# Swapping side chains on a minibinder for a Nevskiales protein

The target is a beta-lactamase hydrolase domain-containing protein from Nevskiales, possibly just one domain of it: MLQSLELPNEMRVSDTMLSAGQPDGMQFRQAADAGVQHVINLRPLQEQGEDESSLVEELGMRYHHLPIAGPQDLNADTVRMLDGLLSEIGSAPTVFHCASGNRVGAMLALRAAWHQGMDSDAALALGRQSGLTKMEPLVREILDSTPPAA

The starting design is an 86-residue minibinder: MMKRRILAFLRRLREAFERYKRSRSDEERIELGRQIIFRLEIFEEEVEAAAANGEESIESYLDEDDLAMLESAREYRREVEEAERQ

A model of the two together, with the target as the first chain:
């Protein structure tokens, strides 16, 4: 079980995954020391510098960048890419972050609905447990406008 | 710089909101509404991050028009939240 790392807005997604806002360099080092093997970052480069990839990999973790820069990126293709990535990662200890955790919760809610078969209310509840806060109205609208796969 | 990026982002939020107000297309209004909420949340995330670092509030750098636009965007978000509960 991955222990709490006291990351910004940290939430427990599973025994091996924490969602969070933006960690600093000491927090990435603490994550590596705690056995984190993967970092997933949803922030586009324009929101932050390019040093995170180098820092994360220098600390011995795998870095995965899946930028969500606008609502158009909350779509079936990006969620499918996330679902595939999470399948590859499996139970390896992971930190999944953006600036505040909101986009992490949004993506996990969409994945729950589109790949795990949850109805909208259950998917949004999972999202809230994983960092979704004020982006919830946006996610609900997307779920309402996107019928289940035929 | 952080301030320059936030101000550029705020300008894009204003553009989306102004187009939203002018639009008569249901499809365009849905897309612009999504942009308003998303961009507002990113702006608020940047404000929270600055406050956590002990930095001066970004809102102290905004003029009256920007503050009024932000309040309009926040009101729009509240209206969407209320509509979704019903």
């Amino acid at each position: 079980m991955l222990q709490s790392l006291e990351l910004p807005n940290e939430m427990r997604v599973s025994d091996t995954m924490l969602s969070a806002g933006q960690p600093d360099g000491m927090q990435f080092r603490q994550a590596a020391d705690a056995g984190v093997q993967h970092v997933i970052n949803l922030r586009p480069l324009q929101e932050q510098g390019e040093d995170e990839s180098s820092l994360v990999e220098e600390l011995g973790m795998r870095y995965h960048h899946l930028p969500i820069a606008g609502p158009q990126d909350l779509n079936a293709d990006t969620v499918r890419m996330l679902d595939g990535l999470l399948s590859e990662i499996g139970s390896a200890p992971t930190v999944f972050h953006c600036a505040s955790g909101n986009r992490v919760g949004a993506m996990l809610a969409l994945r729950a609905a589109w790949h795990q078969g949850m109805d909208s209310d259950a998917a949004l509840a999972l999202g809230r447990q994983s960092g979704l806060t004020k982006m919830e109205p946006l996610v609900r609208e997307i779920l309402d406008s996107t019928p289940p796969a035929a | 710089m952080m301030k320059r990026r936030i101000l550029a982002f705020l300008r894009r939020l204003r553009e989306a909101f102004e187009r939203y107000k002018r639009s008569r297309s249901d499809e365009e209004r849905i897309e612009l509404g999504r942009q308003i909420i998303f961009r507002l949340e990113i702006f608020e995330e940047e404000v929270e991050a600055a406050a956590a670092n002990g930095e001066e509030s970004i809102e102290s750098y905004l003029d009256e028009d920007d503050l009024a636009m932000l309040e309009s965007a926040r009101e729009y978000r509240r209206e969407v939240e209320e509509a979704e509960r019903q």

The site on the target includes a largely nonpolar patch around Pro71, Met135 and Leu138, a loop bearing Ala99 and Ser100, and charged residues such as Arg43, Glu47, Arg103, Lys134 and Glu141. The binder meets it mainly with its second helix, assisted by its third.

All structures and binding outcomes here are computed, and none has been tested by experiment. Each step makes one or more swaps in the current lead, the best binder so far, and compares the result with it.

## 1. Phe38Asp

Q: I need a binder at least as good as the starting design. Does Phe38Asp clear that bar?

A: No, it is predicted to fall far short. The binder's Phe38 lies against the target's Ile68 to Pro71 stretch, Leu74, Arg103, Met135 and Leu138. With aspartate, no reliable bound arrangement emerges. A small, charged group is probably a poor substitute for a ring on this mostly greasy surface.

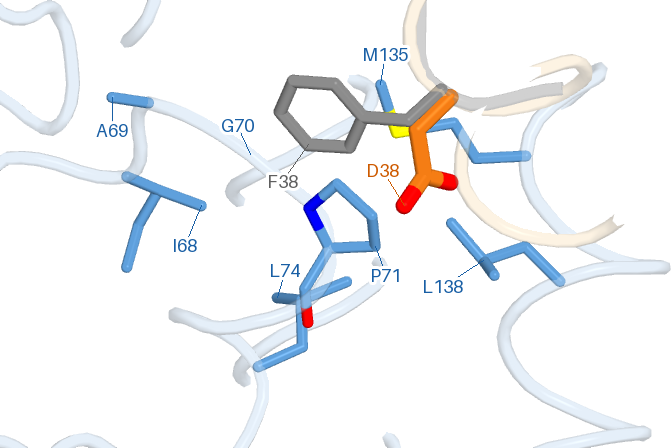
Phe38Asp overlaid on the earlier pose, with the old side chain gray, the new one orange, and target residues including Pro71, Met135 and Leu138 blue. Throughout, dashed lines are the polar contacts of just the one model drawn; the text goes by what most predictions agree on, which may be fewer bonds.

## 2. Glu41Gln

Q: Does the Glu41Gln variant bind the target more tightly than the current lead?

A: Yes, it is predicted to bind much more tightly. The binder's Glu41 rests on the target's Lys134 and Met135. Glutamine keeps the Met135 contact and hydrogen-bonds to the target's Ser100, while the binder's Ile37 and Val80 settle against the target's Leu138 and Pro137. Removing a charge beside the nonpolar methionine may be what helps. This variant becomes the current lead.

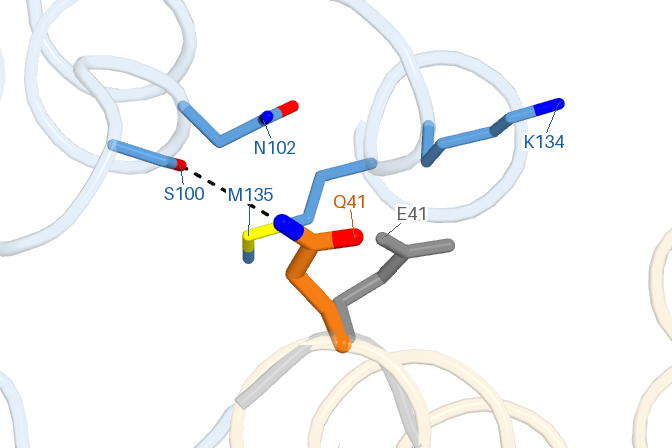
Glu41Gln with the target's Ser100, Lys134 and Met135.

## 3. Glu46Asn and Leu67Lys

Q: Are Glu46Asn and Leu67Lys tolerated without loss of affinity?

A: No, much of the predicted affinity is lost. At binder position 46, a salt bridge to the target's Arg43 gives way to a hydrogen bond, and the contacts gained in step 2 disappear. Binder position 67 makes no lasting contact as leucine or lysine. This step alone cannot apportion the loss.

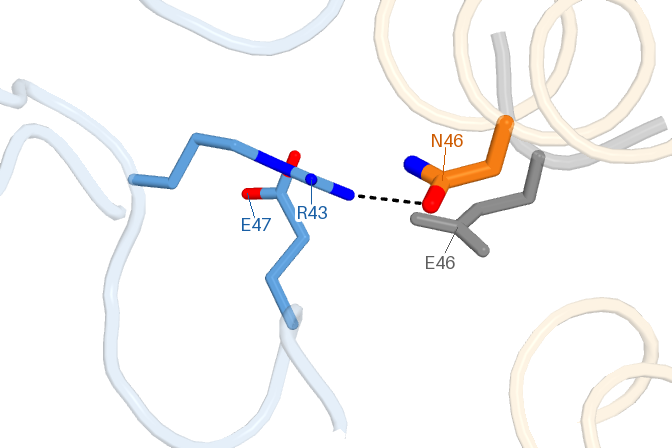
Glu46Asn with the target's Arg43 and Glu47.

## 4. Glu45Asp and Glu46Asn

Q: Do Glu45Asp and Glu46Asn leave binding intact?

A: Yes, modelled binding is essentially untouched. The shorter Asp45 keeps the binder's hydrogen bond to the target's Ser100 but gives up the salt bridge to Arg103. The binder's Asn46 hydrogen-bonds to the target's Arg43 and Glu47. Both swaps ease like-charge crowding near Glu47, which may offset the lost salt bridges. The current lead stays.

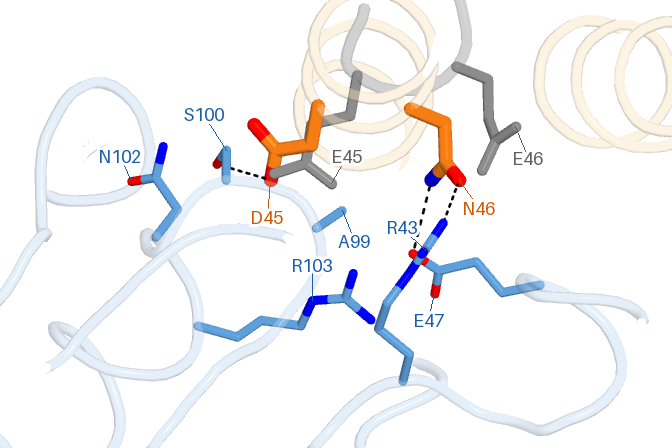
Glu45Asp and Glu46Asn with the target's Arg43, Glu47, Ser100 and Arg103.

## 5. Arg5Lys and Phe38Met

Q: If the variant with Arg5Lys and Phe38Met were made, would it lose grip on the target?

A: Yes, its grip is expected to loosen greatly, with no dependable placement on the target. The binder's Arg5 only grazes the target's Gln46 and Glu47, so losing Phe38 is the likelier cause. Methionine is nonpolar but lacks the ring's flat, rigid face.

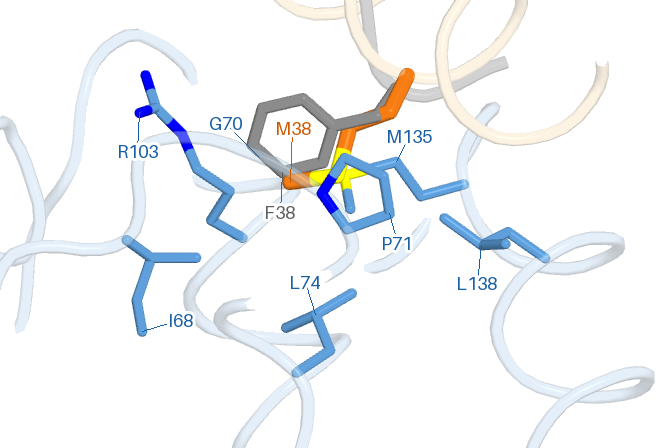
Phe38Met with the target's Pro71, Arg103, Met135 and Leu138.

## 6. Phe38Gln and Glu46Gln

Q: Does a binder carrying Phe38Gln and Glu46Gln at least match the current lead?

A: No, it falls well short in the prediction, and its position on the target is uncertain. One swap replaces the ring on the nonpolar patch with a polar amide, and the other removes the charge paired with the target's Arg43. Either could contribute.

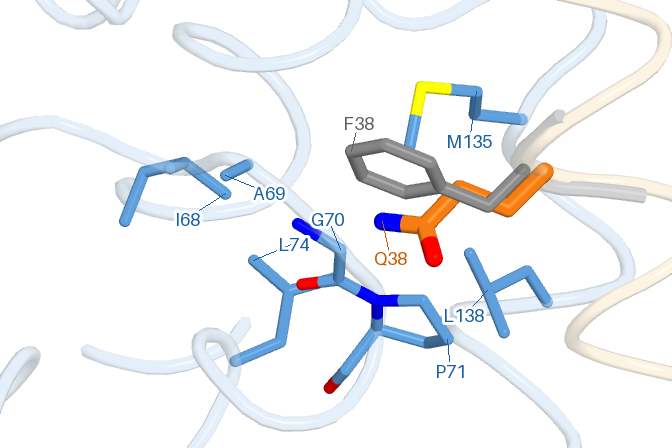
Phe38Gln overlaid on the earlier pose, with the target's Pro71, Met135 and Leu138.

## 7. Glu46Lys and Glu81Ser

Q: Do Glu46Lys and Glu81Ser make the binder hold more tightly?

A: No, computed binding is essentially unchanged. The binder's Lys46 finds no stable partner, and its Ser81 only brushes the target's Pro137, where glutamate packed. The salt bridge to the target's Arg43 thus appears dispensable, at least in this pairing. Neither swap is carried forward.

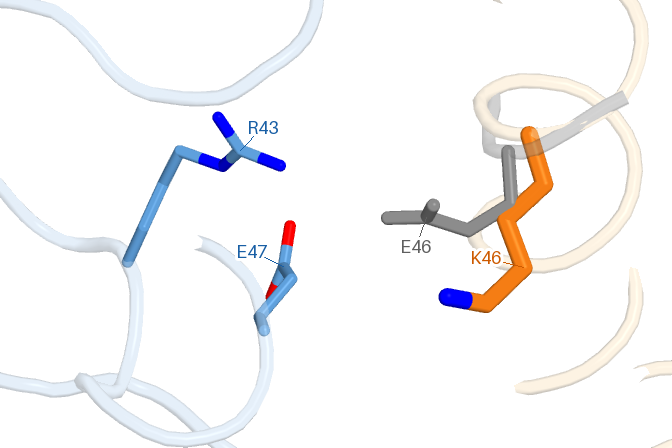
Glu46Lys with the target's Arg43 and Glu47.

## 8. Glu46Asn

Q: Is Glu46Asn tolerated on its own?

A: No, predicted affinity drops sharply. The binder's Asn46 hydrogen-bonds to the target's Arg43 and Glu47, but the step 2 contacts with Ser100, Pro137 and Leu138 vanish again. Losing the salt bridge is an incomplete explanation, since steps 4 and 7 lose it harmlessly. The effect seems to depend on the surrounding binder residues.

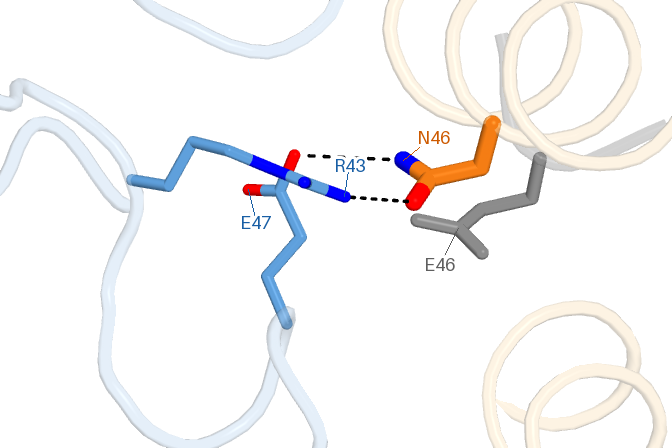
Glu46Asn with the target's Arg43 and Glu47.

## 9. Glu31Arg and Gln41Tyr

Q: Do Glu31Arg and Gln41Tyr leave binding intact?

A: No, they badly impair modelled binding and leave no convincing complex. The binder's Glu31 has no regular partner, whereas its Gln41 sits between the target's Ser100 and Met135. Tyrosine may be too bulky there, though the charge reversal at position 31 cannot be excluded.

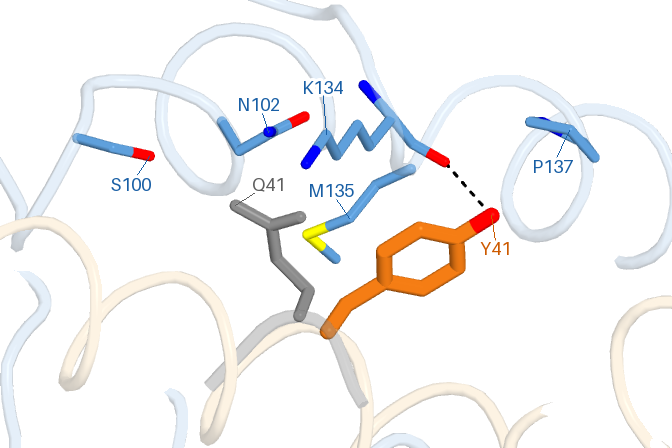
Gln41Tyr with the target's Ser100, Lys134 and Met135.

## 10. Arg34His and Glu46Asn

Q: Would a variant with Arg34His and Glu46Asn lose grip?

A: Yes, its predicted grip loosens greatly. The binder's His34 stays on the target's Pro71 and Leu138, but trades the salt bridge to Glu141 for a hydrogen bond and no longer reaches Ile142 or Ser145. Glu46Asn, which again bonds to the target's Arg43 and Glu47, causes a large drop by itself, so histidine need not be responsible.

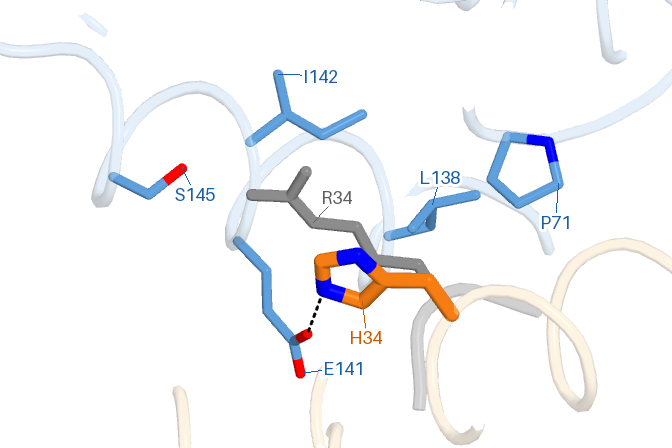
Arg34His with the target's Pro71, Leu138, Glu141 and Ser145.

## 11. Gln41Ala and Glu46Asn

Q: I need a binder at least as good as the current lead. Do Gln41Ala and Glu46Asn clear that bar?

A: Yes, and they are predicted to surpass it. The binder's Ala41 cannot hydrogen-bond to the target's Ser100 but still touches Met135, and Asn46 bonds to the target's Arg43 and Glu47. The binder's Ile42 now reaches the target's Met135, and its Glu45 gains a hydrogen bond to Asn102.

Alanine is the only difference from step 8, so it accounts for the turnaround when Asn46 is present. Its small size may let the helix seat better. Both swaps enter the current lead.

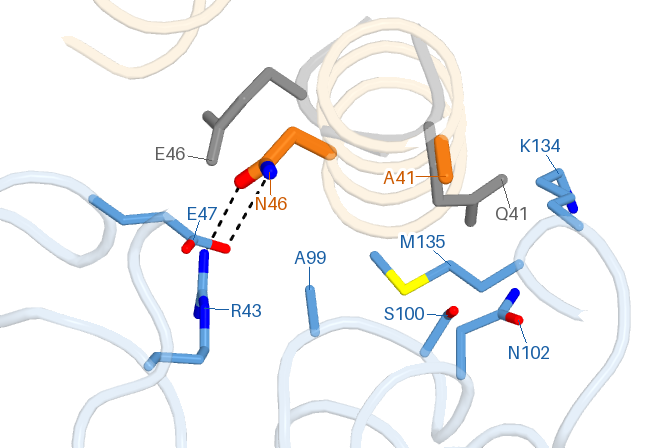
Gln41Ala and Glu46Asn with the target's Arg43, Glu47, Ser100 and Met135.

## 12. Phe9Leu and Ile42Val

Q: Does the variant with Phe9Leu and Ile42Val bind more tightly?

A: Yes, it is predicted to bind more tightly. The binder's Leu9 loses phenylalanine's contact with the target's Glu47, and its Val42 keeps the target's Arg103 but lets go of Met135. Meanwhile the binder's Arg5 comes to rest on the target's Gln48. Smaller side chains may allow a better fit, but the contacts do not clearly explain the gain or assign it to either swap. Both join the current lead.

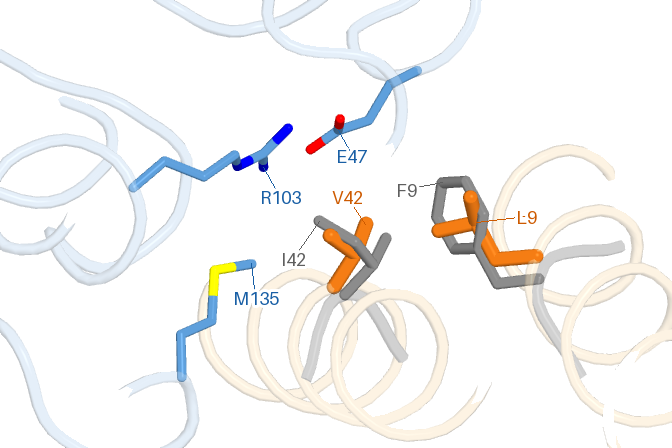
Ile42Val and Phe9Leu with the target's Glu47, Arg103 and Met135.

## 13. Glu45Arg and Val80Ile

Q: Are Glu45Arg and Val80Ile tolerated without loss of affinity?

A: No, the computed loss is large, and the binder finds no well-defined seat. Its Glu45 hydrogen-bonds to the target's Ser100 and Asn102 and forms a salt bridge with Arg103, which an arginine would probably repel. The binder's Val80 only skims the target's Pro137, making that swap the less likely cause.

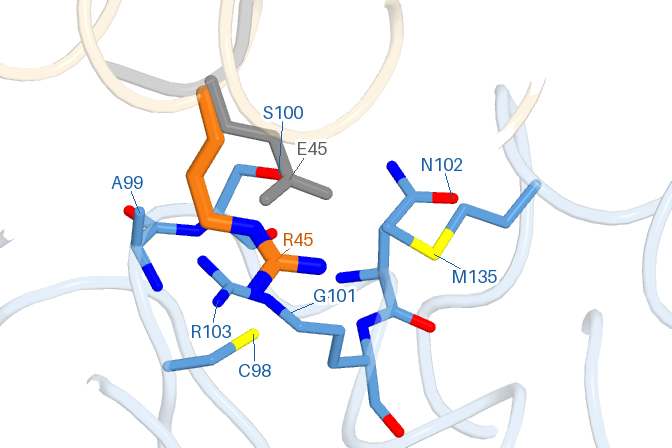
Glu45Arg overlaid on the earlier pose, with the target's Ser100, Asn102 and Arg103.

## 14. Phe38Trp and Asn46Tyr

Q: Do Phe38Trp and Asn46Tyr leave binding intact?

A: No, they are expected to impair it severely. The binder's Trp38 touches the same target residues as phenylalanine, but Tyr46 loses the hydrogen bonds to the target's Arg43 and Glu47. The binder's Arg5 also leaves the target's Gln48 and Gly49. Either larger ring could be nudging the binder out of place.

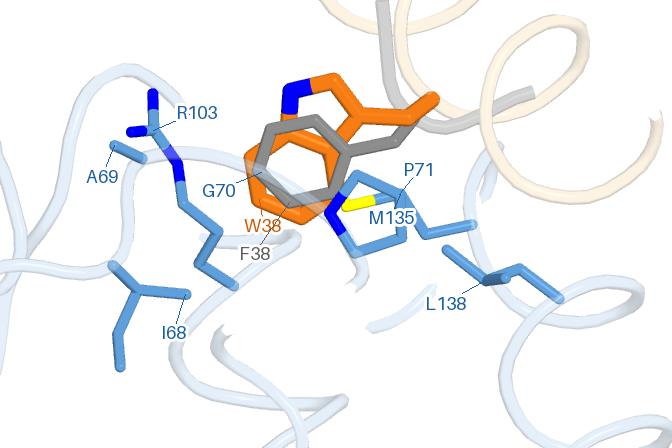
Phe38Trp with the target's Pro71, Arg103, Met135 and Leu138.

## 15. Arg34His

Q: If the Arg34His variant were made, would it lose grip?

A: No, its predicted grip stays about the same. Histidine gives up the hydrogen bond to the target's Ser145 and replaces the Glu141 salt bridge with a hydrogen bond. It still lies on the target's Pro71 and Leu138, suggesting that this packing and a polar link to Glu141 suffice. The current lead keeps arginine.

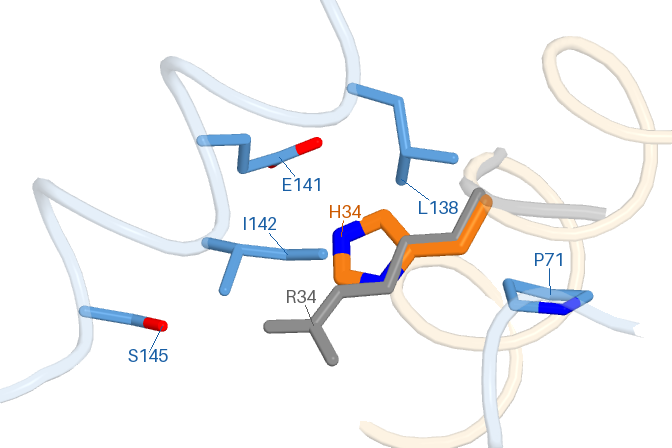
Arg34His with the target's Pro71, Leu138, Glu141 and Ser145.

## 16. Phe38Val and Ala41Lys

Q: Does a binder with Phe38Val and Ala41Lys measure up to the current lead?

A: No, it is predicted to fall far short, with no trustworthy docking. Valine probably covers too little of the patch under the binder's Phe38. Lysine puts a long, positive side chain where alanine nestles against the target's Lys134 and Met135. Both are plausible causes.

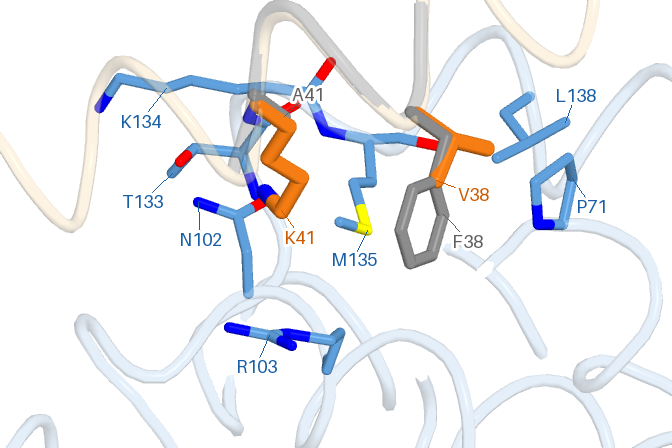
Phe38Val and Ala41Lys overlaid on the earlier pose, with the target's Pro71, Lys134, Met135 and Leu138.

## 17. Phe38Gln and Glu45His

Q: Do Phe38Gln and Glu45His tighten binding?

A: No, modelled binding is far weaker, and the complex is poorly defined. The swaps remove both the ring against the target's Pro71 and Leu138 and the negative charge facing its Arg103. Their separate costs are unknown.

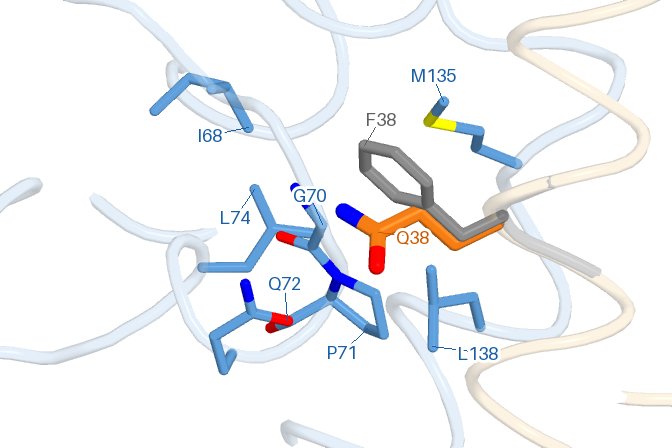
Phe38Gln overlaid on the earlier pose, with the target's Pro71, Met135 and Leu138.

## 18. Glu48Lys

Q: Is Glu48Lys tolerated without loss of affinity?

A: No, predicted affinity falls steeply, and no credible bound position remains. The binder's Glu48 hydrogen-bonds to the target's Asn9 and forms a salt bridge with Lys134. Reversing the charge likely turns that attraction into repulsion.

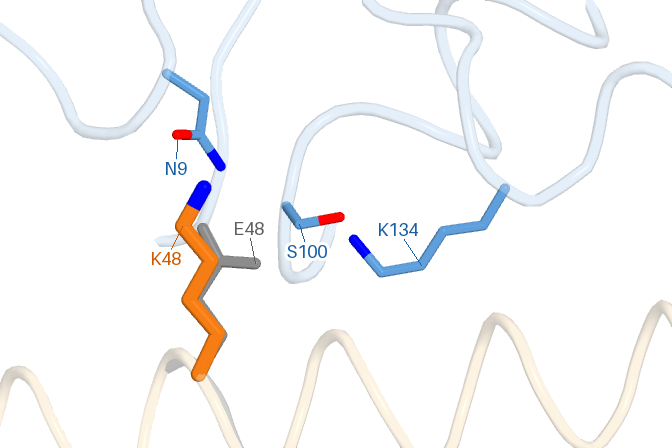
Glu48Lys overlaid on the earlier pose, with the target's Asn9, Ser100 and Lys134.

## 19. Glu45Gly and Val80Gly

Q: Do Glu45Gly and Val80Gly leave binding intact?

A: No, computed binding suffers greatly, and the binder's placement becomes unclear. Gly45 has no side chain to engage the target's Ser100, Asn102 or Arg103. The binder's Val80 makes little contact, but glycine at either position may also destabilize a helix.

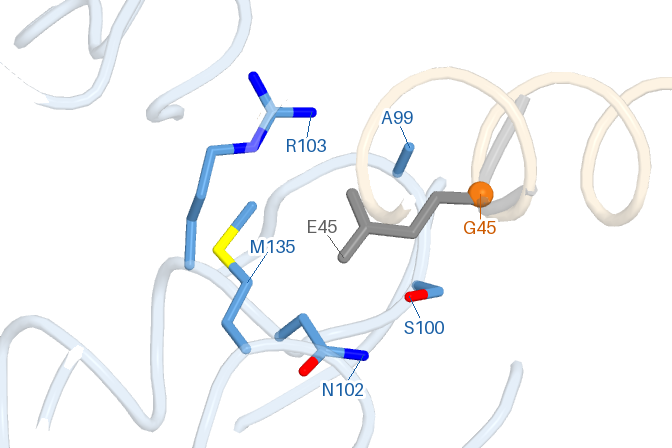
Glu45Gly overlaid on the earlier pose, with the target's Ser100, Asn102 and Arg103.

## The best design and what the target wants

The best design comes from step 12 and carries Phe9Leu, Glu41Ala, Ile42Val and Glu46Asn. It has a confidently modelled interface and is predicted to bind far better than the start.

Its sequence is: MMKRRILALLRRLREAFERYKRSRSDEERIELGRQIIFRLAVFEENVEAAAANGEESIESYLDEDDLAMLESAREYRREVEEAERQ

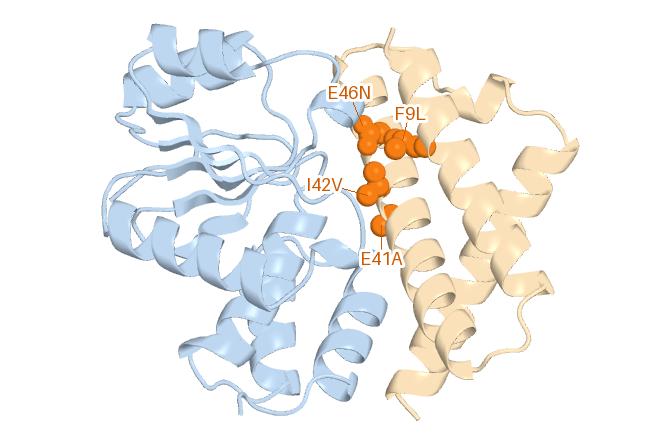
The final complex, with the target pale blue, the binder pale orange, and side chains that differ from the start as orange spheres.

The predictions favor phenylalanine at binder position 38, on the target's Pro71, Met135 and Leu138 patch. Every variant replacing it fares far worse, though only aspartate is tried alone. They also favor acidic residues at binder position 45, by the target's Ser100 and Arg103, and at position 48, opposite the target's Lys134.

Binder position 41 does best uncharged and modest in size, while position 34 accepts arginine or histidine beside the target's Glu141. Asparagine at binder position 46 depends on its neighbors and does well with Ala41. The smaller Leu9 and Val42 are favored as a pair.

The predictions argue against losing the binder's Phe38 and against positive charges facing the target's Arg103 or Lys134. With less certainty, they also disfavor bulky rings at binder positions 41 and 46 and glycine within the contacting helices.